# Antibody mutations against Oryzihumus multiubiquitin

The target is multiubiquitin from Oryzihumus, possibly a single domain of the protein. Its site combines a cluster of glutamates, on a strand and a helix, with neighbouring loops. The binder is an antibody Fv, with each chain numbered sequentially rather than by an antibody scheme. All structures and binding effects here are computed predictions, not measurements.

Target sequence: MSLETAGGHTRDHPVTVNGHTNTVAAEEISFEELLALAFTPVPASLGWVFTVTYRGGPAGQPEGSLAPGSTVKVRDWMAFHVTKSHSSAG

Starting antibody: VH: EVQLVESGGGLVQPGGSLRLSCAASGFTFSQKYMHWVRQAPGKGLEWVAYIIALIGYTSYADSVKGRFTISADTSKNTAYLQMNSLRAEDTAVYYCARSTGELRPYLGMGYWGQGTLVTVSS VL: DIQMTQSPSSLSASVGDRVTITCRASQSISSRLAWYQQKPGKAPKLLIYSASTLQSGVPSRFSGSGSGTDFTLTISSLQPEDFATYYCQQSRRSPYTFGQGTKVEIK

In silico complex, binder last:
């Protein structure tokens, strides 16, 4: 039994975002993609600070954080933790 | 049809200011990366700045940090470049450009405006 | 910042020739490289992104290869409309720097 029987060499990667299973159909995922998975809608940018961290990442970087405009290689079952805070609310 | 139209270029003295606009149509602005790229007469392309429209995050080339500010107004589908403390070396055609994909910063810039000329001269 | 160095700076070739332009990054950019074509008086046009993926509407005579630091744009059979300046650009992280350009002249 083989995962490539789905008809291609590109495959979906299961991950979690804030404990919820999501599917990533790419080798990398961006900070902004993770925000959009975590929040519906993503809050207006003024006054909000977003934090993205992960565990179970790729070899050489098994855990870490993402900055705006950055990406990370996706591993099956990486766990992303995405938070927001309002800068004036603390 | 995706379209980007720059405006606001012109002649300005050194130390002056200009505000460029990039009016966009044919797509939703909020999930795109908007860039400014300039080209001095007879020279190559130079990346200037971008904005991540989703969150308002901005980044600049060192040559313009502290003098230029990129912004976006999603309700008007328009990006802006505020240029202050202009210098002769800022003379260029300024293009706005949009990311090829959504929420992915690394897929190049698939859509470009026609450019607007900024001339900084006494 | 990641510096991008193109070679050659210019070249002349005949219609039907195979043309190769190279681009080197000062540090690894994995496959995060784009190629653009620019004709005089016009905005740049994206040809290739992610090092080897052809943008929609770009003729198949254009191809890209490479990863890490060394990248190549190839035009398999040069056509008269391919007279232009070509730029590479790293798309790994800001500032998204361009190479200095390669002018291709038809002769």
């Amino acid at each position: 039994m083989s995962l490539e029987t789905a008809g291609g060499h590109t495959r979906d990667h299961p991950v979690t975002v804030n404990g919820h299973t999501n599917t990533v159909a790419a080798e990398e995922i961006s900070f902004e993609e993770l925000l959009a998975l975590a929040f519906t809608p993503v809050p207006a940018s003024l006054g909000w600070v977003f934090t993205v961290t992960y565990r179970g990442g790729p070899a050489g970087q098994p855990e870490g954080s993402l900055a705006p405009g950055s990406t990370v290689k996706v591993r099956d079952w990486m766990a992303f933790h995405v938070t927001k805070s309002h800068s004036s609310a603390g | 049809e995706v379209q980007l139209v720059e405006s606001g270029g012109g002649l300005v003295q050194p130390g002056g200011s200009l505000r460029l606009s990039c009016a966009a149509s044919g797509f939703t602005f909020s999930q795109k990366y908007m860039h400014w790229v300039r080209q001095a007469p007879g020279k190559g392309l130079e990346w200037v700045a971008y904005i991540i429209a989703l969150i308002g995050y901005t980044s600049y080339a060192d040559s313009v940090k502290g003098r230029f500010t990129i912004s976006a107004d999603t309700s008007k589908n328009t990006a802006y470049l505020q240029m202050n403390s202009l210098r002769a070396e800022d003379t260029a055609v300024y293009y706005c450009a949009r990311s090829t994909g959504e929420l992915r910063p690394y897929l190049g810039m698939g859509y470009w405006g026609q450019g607007t000329l900024v001339t900084v001269s006494s | 910042d990641i510096q991008m160095t193109q070679s050659p700076s210019s070249l002349s070739a005949s219609v039907g020739d195979r043309v190769t332009i190279t681009c080197r990054a000062s540090q690894s950019i994995s496959s995060r490289l784009a190629w653009y074509q620019q004709k005089p008086g016009k905005a740049p046009k994206l040809l290739i992104y992610s090092a080897s993926t052809l943008q929609s509407g770009v003729p198949s005579r254009f191809s890209g290869s490479g990863s890490g630091t060394d990248f190549t744009l190839t035009i398999s059979s040069l056509q008269p409309e391919d007279f232009a300046t070509y730029y590479c650009q790293q798309s790994r992280r800001s500032p998204y720097t361009f190479g200095q350009g390669t002018k291709v002249e038809i002769k």

At the start, heavy Tyr33, Ile52 and Leu54 surround target Glu32. Heavy Arg104 forms a salt bridge with target Glu33, and light Arg32 forms another with target Glu28. Each mutant is built on and compared with the baseline, the best design so far.

## Arginine in place of both heavy Tyr33 and heavy Ile52

This pair is predicted to be strongly deleterious. In the baseline, both residues lie against target Glu32, and the tyrosine hydrogen-bonds to it. Arginines would complement its charge, yet the mutant cannot be placed reliably on the target. Two long, positive side chains may crowd and repel each other here.

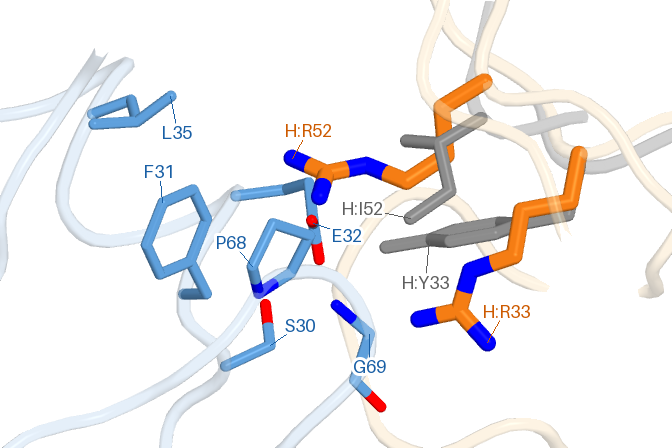
Arginines (orange) in place of heavy Tyr33 and Ile52 (gray), overlaid on the baseline pose near target Glu32 and Pro68 (blue). In every panel, a dashed line is a polar contact in that particular model; some don't hold up in repeat predictions, and the text doesn't count them.

## Valine in place of light Arg32

The mutation is predicted to be beneficial and joins the baseline. This CDR-L1 position trades its salt bridge with target Glu28 for simple packing against that residue, and the antibody shifts. Heavy Tyr50 gains a hydrogen bond to the target Gly69 backbone, while heavy Ile55 leaves target Pro68 and meets Leu35. The smaller side chain may allow an overall fit worth more than the charge pair.

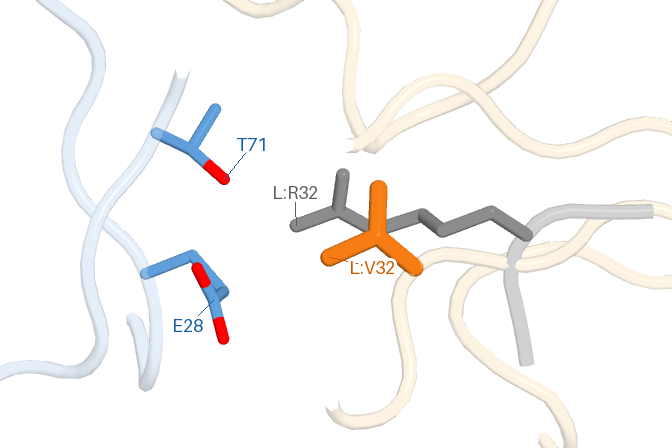
Valine in place of light Arg32, beside target Glu28 and Thr71.

## Glutamine in place of heavy Arg104, asparagine in place of heavy Tyr106

Together, these CDR-H3 mutations are predicted to be deleterious. Glutamine still touches target Glu33 but cannot form the salt bridge. Asparagine retains contact with target Thr71, losing the tyrosine's broader packing and its hydrogen bonds to Glu33 and the Glu28 backbone. Either loss could account for the result.

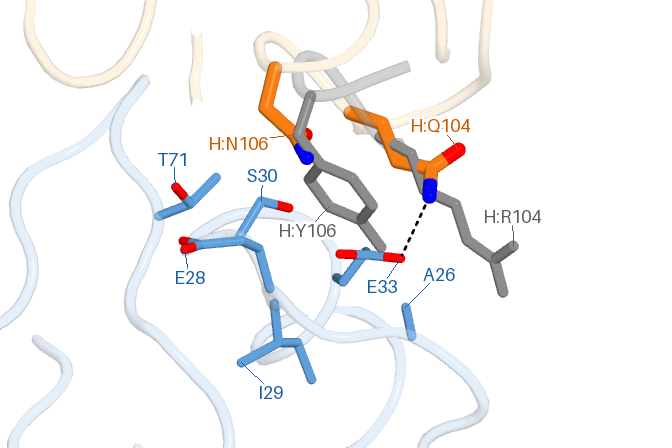
Glutamine and asparagine in place of heavy Arg104 and Tyr106, near target Glu28, Glu33 and Thr71.

## Glutamine in place of light Arg92, aspartate in place of light Tyr96

A strongly deleterious effect is predicted for this CDR-L3 pair. Glutamine preserves the backbone-to-backbone hydrogen bond with target Thr71, but not the bond from the arginine side chain. Aspartate loses the tyrosine's packing and hydrogen bond at target Gly69, and heavy Tyr50 lets go of that glycine too. The hold on this target loop appears to loosen.

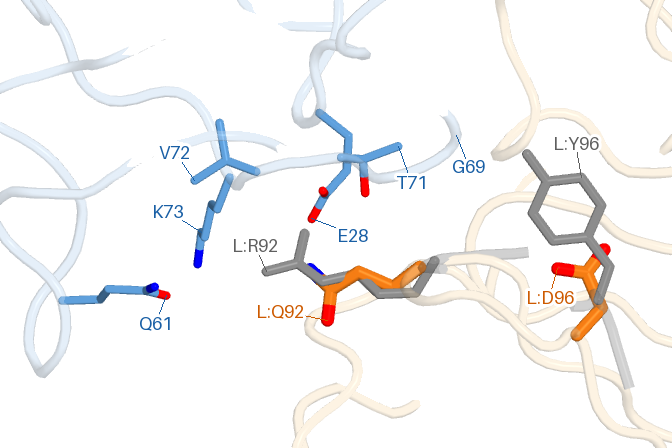
Glutamine and aspartate in place of light Arg92 and Tyr96, near target Gly69 and Thr71.

## Leucine in place of heavy Ile55, glutamate in place of heavy Leu103

This mutant is predicted to be strongly deleterious, and its binding geometry is uncertain. The baseline isoleucine contacts target Glu32 and Leu35, while heavy Leu103 rests against target Glu32 and Glu33. Adding an acid beside those glutamates probably causes repulsion, though the other mutation may contribute.

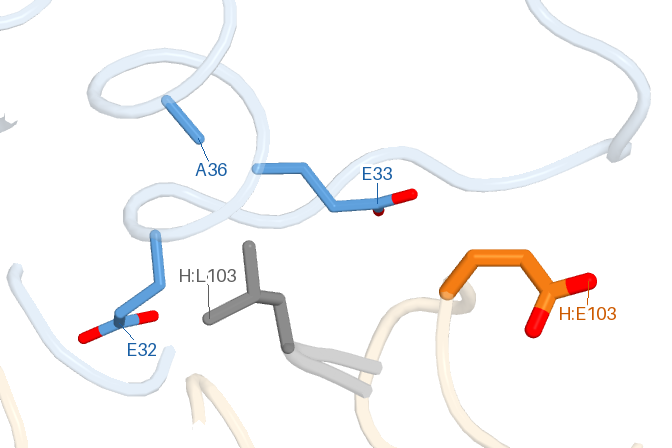
Glutamate in place of heavy Leu103, overlaid on the baseline pose near target Glu32 and Glu33.

## Asparagine in place of heavy Tyr33

Asparagine in this CDR-H1 position is predicted to be deleterious. It still hydrogen-bonds to target Glu32, but the ring's packing disappears, along with some contacts from other heavy-chain tyrosines. The hydrogen bond alone seems insufficient to replace tyrosine.

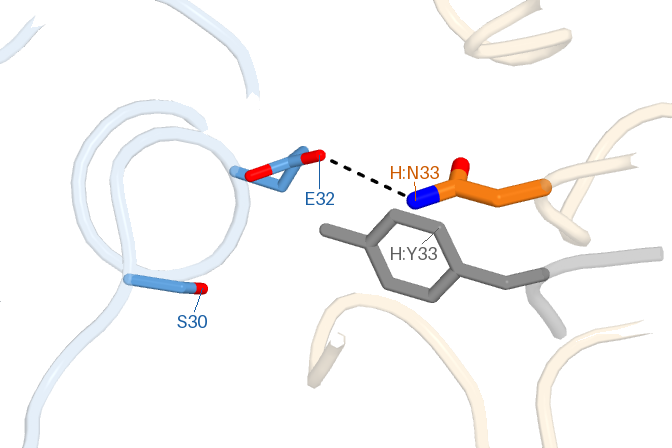
Asparagine in place of heavy Tyr33, beside target Ser30 and Glu32.

## Phenylalanine in place of heavy Leu103, glutamate in place of light Arg92

The predicted effect is strongly deleterious, with no dependable model of the complex. Phenylalanine may be too bulky for the leucine's space against target Glu32 and Glu33. Glutamate's side chain cannot donate the arginine's hydrogen bond to the target Thr71 backbone, and it brings negative charge to an acidic site.

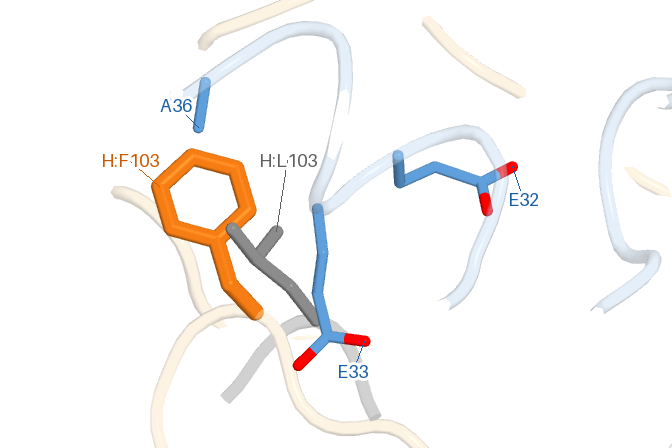
Phenylalanine in place of heavy Leu103, near target Glu32, Glu33 and Ala36.

## Asparagine in place of heavy Arg104

This single mutation is predicted to be strongly deleterious. Arginine lies along target Glu33 and pairs with its charge, whereas the mutant has no well-defined placement. Since the earlier glutamine mutant keeps that packing and suffers less, length may matter as well as charge.

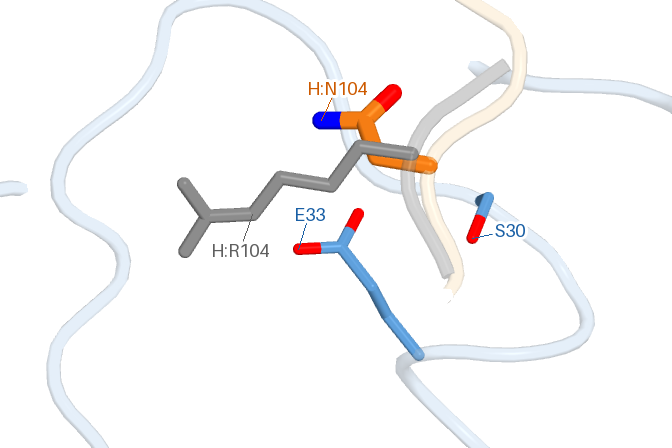
Asparagine in place of heavy Arg104, overlaid on the baseline pose near target Ser30 and Glu33.

## Aspartate in place of heavy Ile55, glutamate in place of heavy Tyr106

The two acids are predicted to be strongly deleterious, leaving the antibody's position unresolved. They replace an isoleucine against target Glu32 and Leu35 and a tyrosine against target Glu28 and Glu33. Lost packing and charge repulsion are both plausible causes.

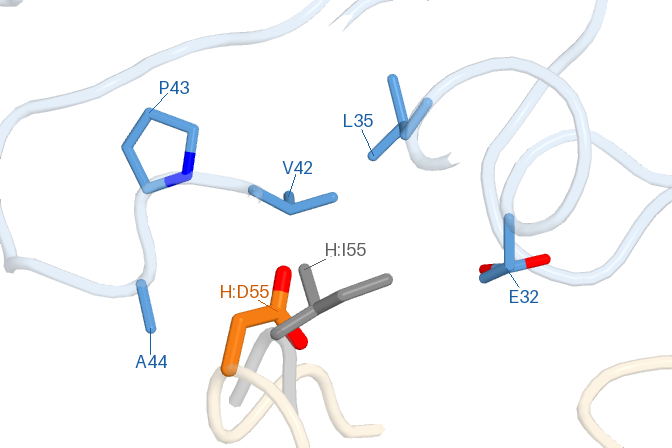
Aspartate in place of heavy Ile55, overlaid on the baseline pose near target Glu32 and Leu35.

## Arginine in place of heavy Leu54, valine in place of heavy Ile55

This CDR-H2 pair is predicted to be deleterious. The leucine only grazes target Ala44, and arginine finds no lasting partner. Valine exchanges the isoleucine's contacts for packing with target Val42 and backbone hydrogen bonds to Ser45. Meanwhile, heavy Tyr106 loses contact with target Ile29 and Thr71, which may help outweigh those gains.

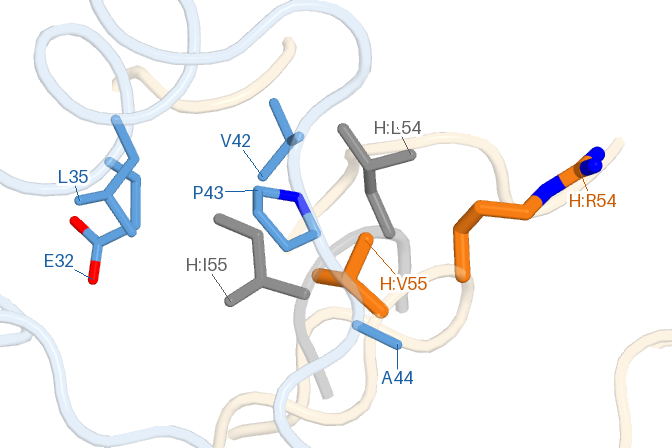
Arginine and valine in place of heavy Leu54 and Ile55, near target Leu35, Val42 and Ala44.

## Glutamate in place of heavy Tyr106

On its own, this mutation is predicted to be strongly deleterious, and no reliable bound arrangement emerges. It removes a ring that spans target Glu28, Ile29, Glu33 and Thr71, and likely sets like charges against each other. It could therefore explain the earlier two-acid result by itself.

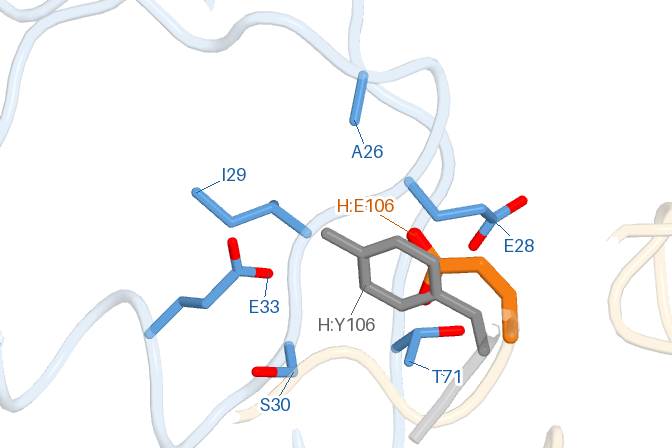
Glutamate in place of heavy Tyr106, overlaid on the baseline pose near target Glu28, Glu33 and Thr71.

## Methionine in place of heavy Ile55, leucine in place of light Ser94

The combination is predicted to be beneficial, and both mutations enter the baseline. Methionine contacts target Val42 instead of Glu32 and Leu35, and its backbone bonds to that of target Ser45. Heavy Gly56 also bonds to this serine, while heavy Tyr57 takes up the vacated contacts. In CDR-L3, leucine settles against target Gly69, which light Ser94 only brushes, although heavy Tyr50 loses its hold there. Fuller coverage of the target loops may explain the gain, but neither mutation is tested alone.

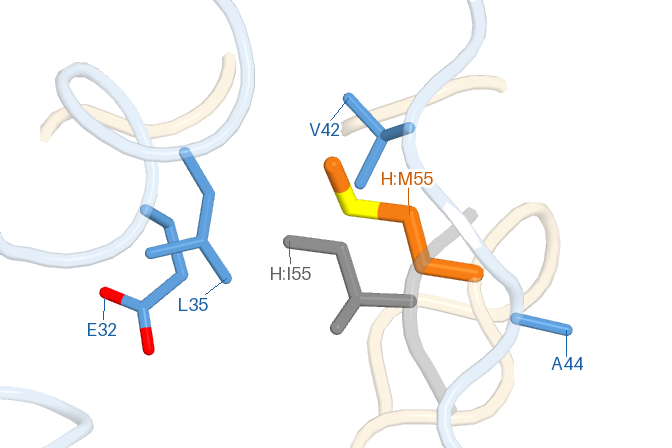
Methionine in place of heavy Ile55, near target Glu32, Leu35 and Val42.

## Leucine in place of heavy Ile52

This exchange of isomers is predicted to be deleterious. Both touch target Glu32, but neighbouring contacts rearrange. Some packing is gained, while heavy Gly56 and Tyr57 lose hydrogen bonds to target Ser45 and Pro43, respectively. Isoleucine's branching may help position CDR-H2.

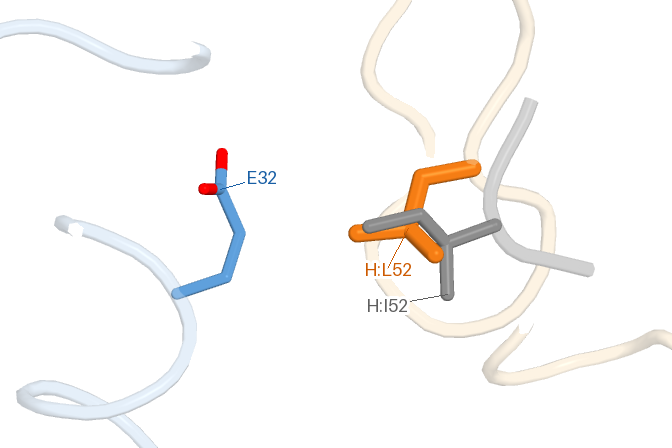
Leucine in place of heavy Ile52, beside target Glu32.

## Lysine in place of light Ser30, threonine in place of light Ser91

A deleterious effect is predicted. Light Ser30 hydrogen-bonds to target Glu28, which lysine scarcely contacts despite its opposite charge. Threonine, like the serine it replaces, only skims target Gly69 and Thr71, and light Arg92 loses its side-chain bond to the latter. The lost hydrogen bonds are a likely cost.

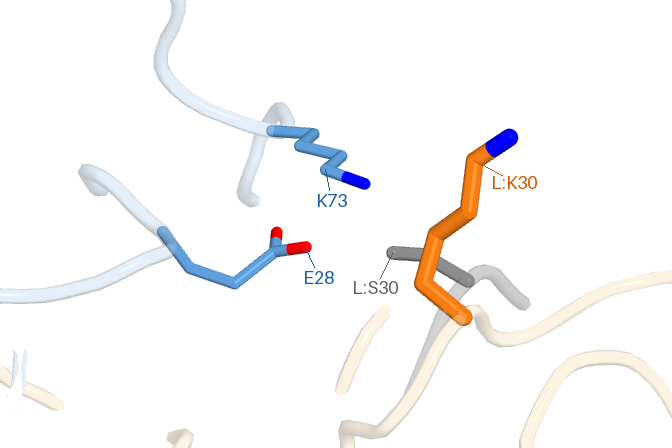
Lysine in place of light Ser30, near target Glu28 and Lys73.

## Asparagine in place of light Arg93

The mutation is predicted to be neutral and is not carried forward. Arginine leans on target Ser70 and bonds to the Thr71 backbone. Asparagine instead hydrogen-bonds to target Ser70, apparently an even trade.

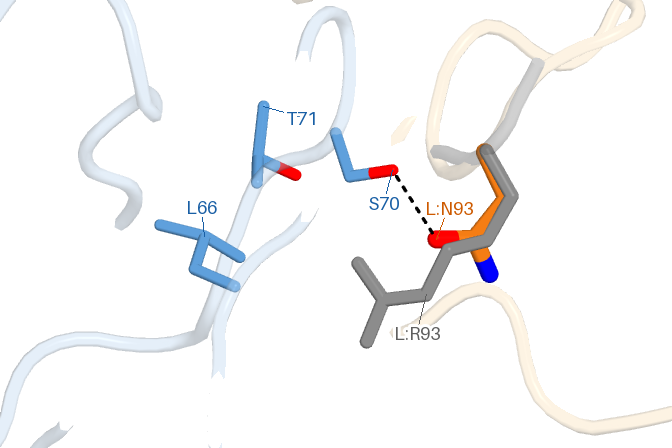
Asparagine in place of light Arg93, near target Ser70 and Thr71.

## Histidine in place of heavy Tyr57

Histidine here is predicted to be strongly deleterious. Tyrosine nestles among target Glu32, Leu35, Ser45 and Phe50 and hydrogen-bonds to the Pro43 backbone. Histidine loses that bond and makes only glancing contacts, suggesting that its smaller, more polar ring fills the space poorly.

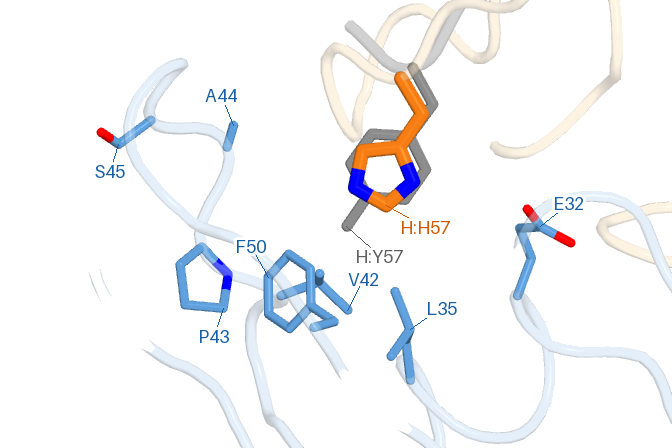
Histidine in place of heavy Tyr57, among target Glu32, Leu35, Pro43 and Phe50.

## Asparagine in place of heavy Leu103, histidine in place of heavy Pro105

These CDR-H3 mutations are predicted to be strongly deleterious. In the baseline, leucine covers target Glu32 and Glu33, and proline meets target Ser30 and Thr71. The mutant shifts, bringing asparagine to target Val49, Phe50 and Pro68, and histidine to target Glu32 and Gly69. Both form hydrogen bonds, but heavy Tyr57 loses target Glu32, Leu35 and Pro43, which probably costs more.

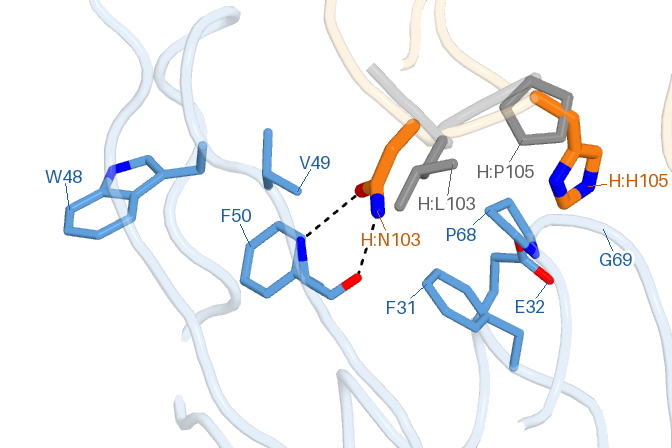
Asparagine and histidine in place of heavy Leu103 and Pro105, with the baseline overlaid on the mutant pose near target Glu32, Phe50 and Pro68.

## The final design

The best design carries valine in place of light Arg32, methionine in place of heavy Ile55 and leucine in place of light Ser94. It is predicted to be far better than the start, with a confidently modelled interface.

Final antibody: VH: EVQLVESGGGLVQPGGSLRLSCAASGFTFSQKYMHWVRQAPGKGLEWVAYIIALMGYTSYADSVKGRFTISADTSKNTAYLQMNSLRAEDTAVYYCARSTGELRPYLGMGYWGQGTLVTVSS VL: DIQMTQSPSSLSASVGDRVTITCRASQSISSVLAWYQQKPGKAPKLLIYSASTLQSGVPSRFSGSGSGTDFTLTISSLQPEDFATYYCQQSRRLPYTFGQGTKVEIK

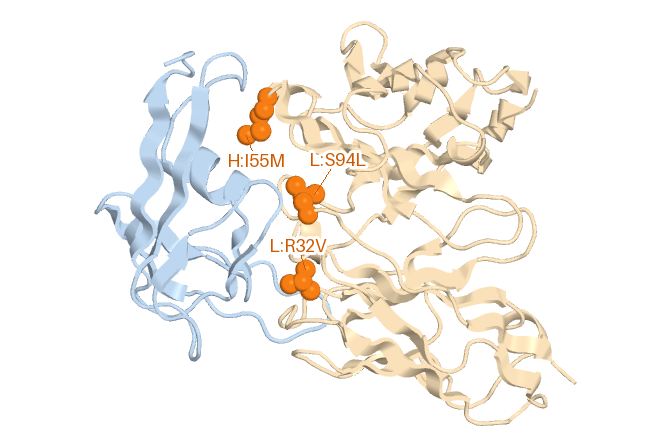
The final complex, with the target pale blue, the antibody pale orange and the mutated side chains as orange spheres.

## What the target wants

The predictions favor tyrosines that combine packing with hydrogen bonding: heavy Tyr57 near target Leu35 and Phe50, and heavy Tyr106 across target Glu28 and Glu33. Heavy Tyr33 is preferred at target Glu32, as are the branched heavy Ile52 beside it and the long heavy Arg104 at target Glu33, although the final model lacks that salt bridge. Near target Glu28, a compact valine suits light position 32.

Evidence from paired mutations also supports nonpolar side chains at heavy Met55, Leu103 and Pro105 and light Leu94, and hydrogen-bond donors at light Ser30, Arg92 and Tyr96. Light position 93 accepts either arginine or asparagine.

The predictions disfavor adding acids to the interface, shrinking its tyrosines, or adding positive charge merely because the site is acidic. Close fit and well-placed hydrogen bonds appear to count for more than opposite charge alone.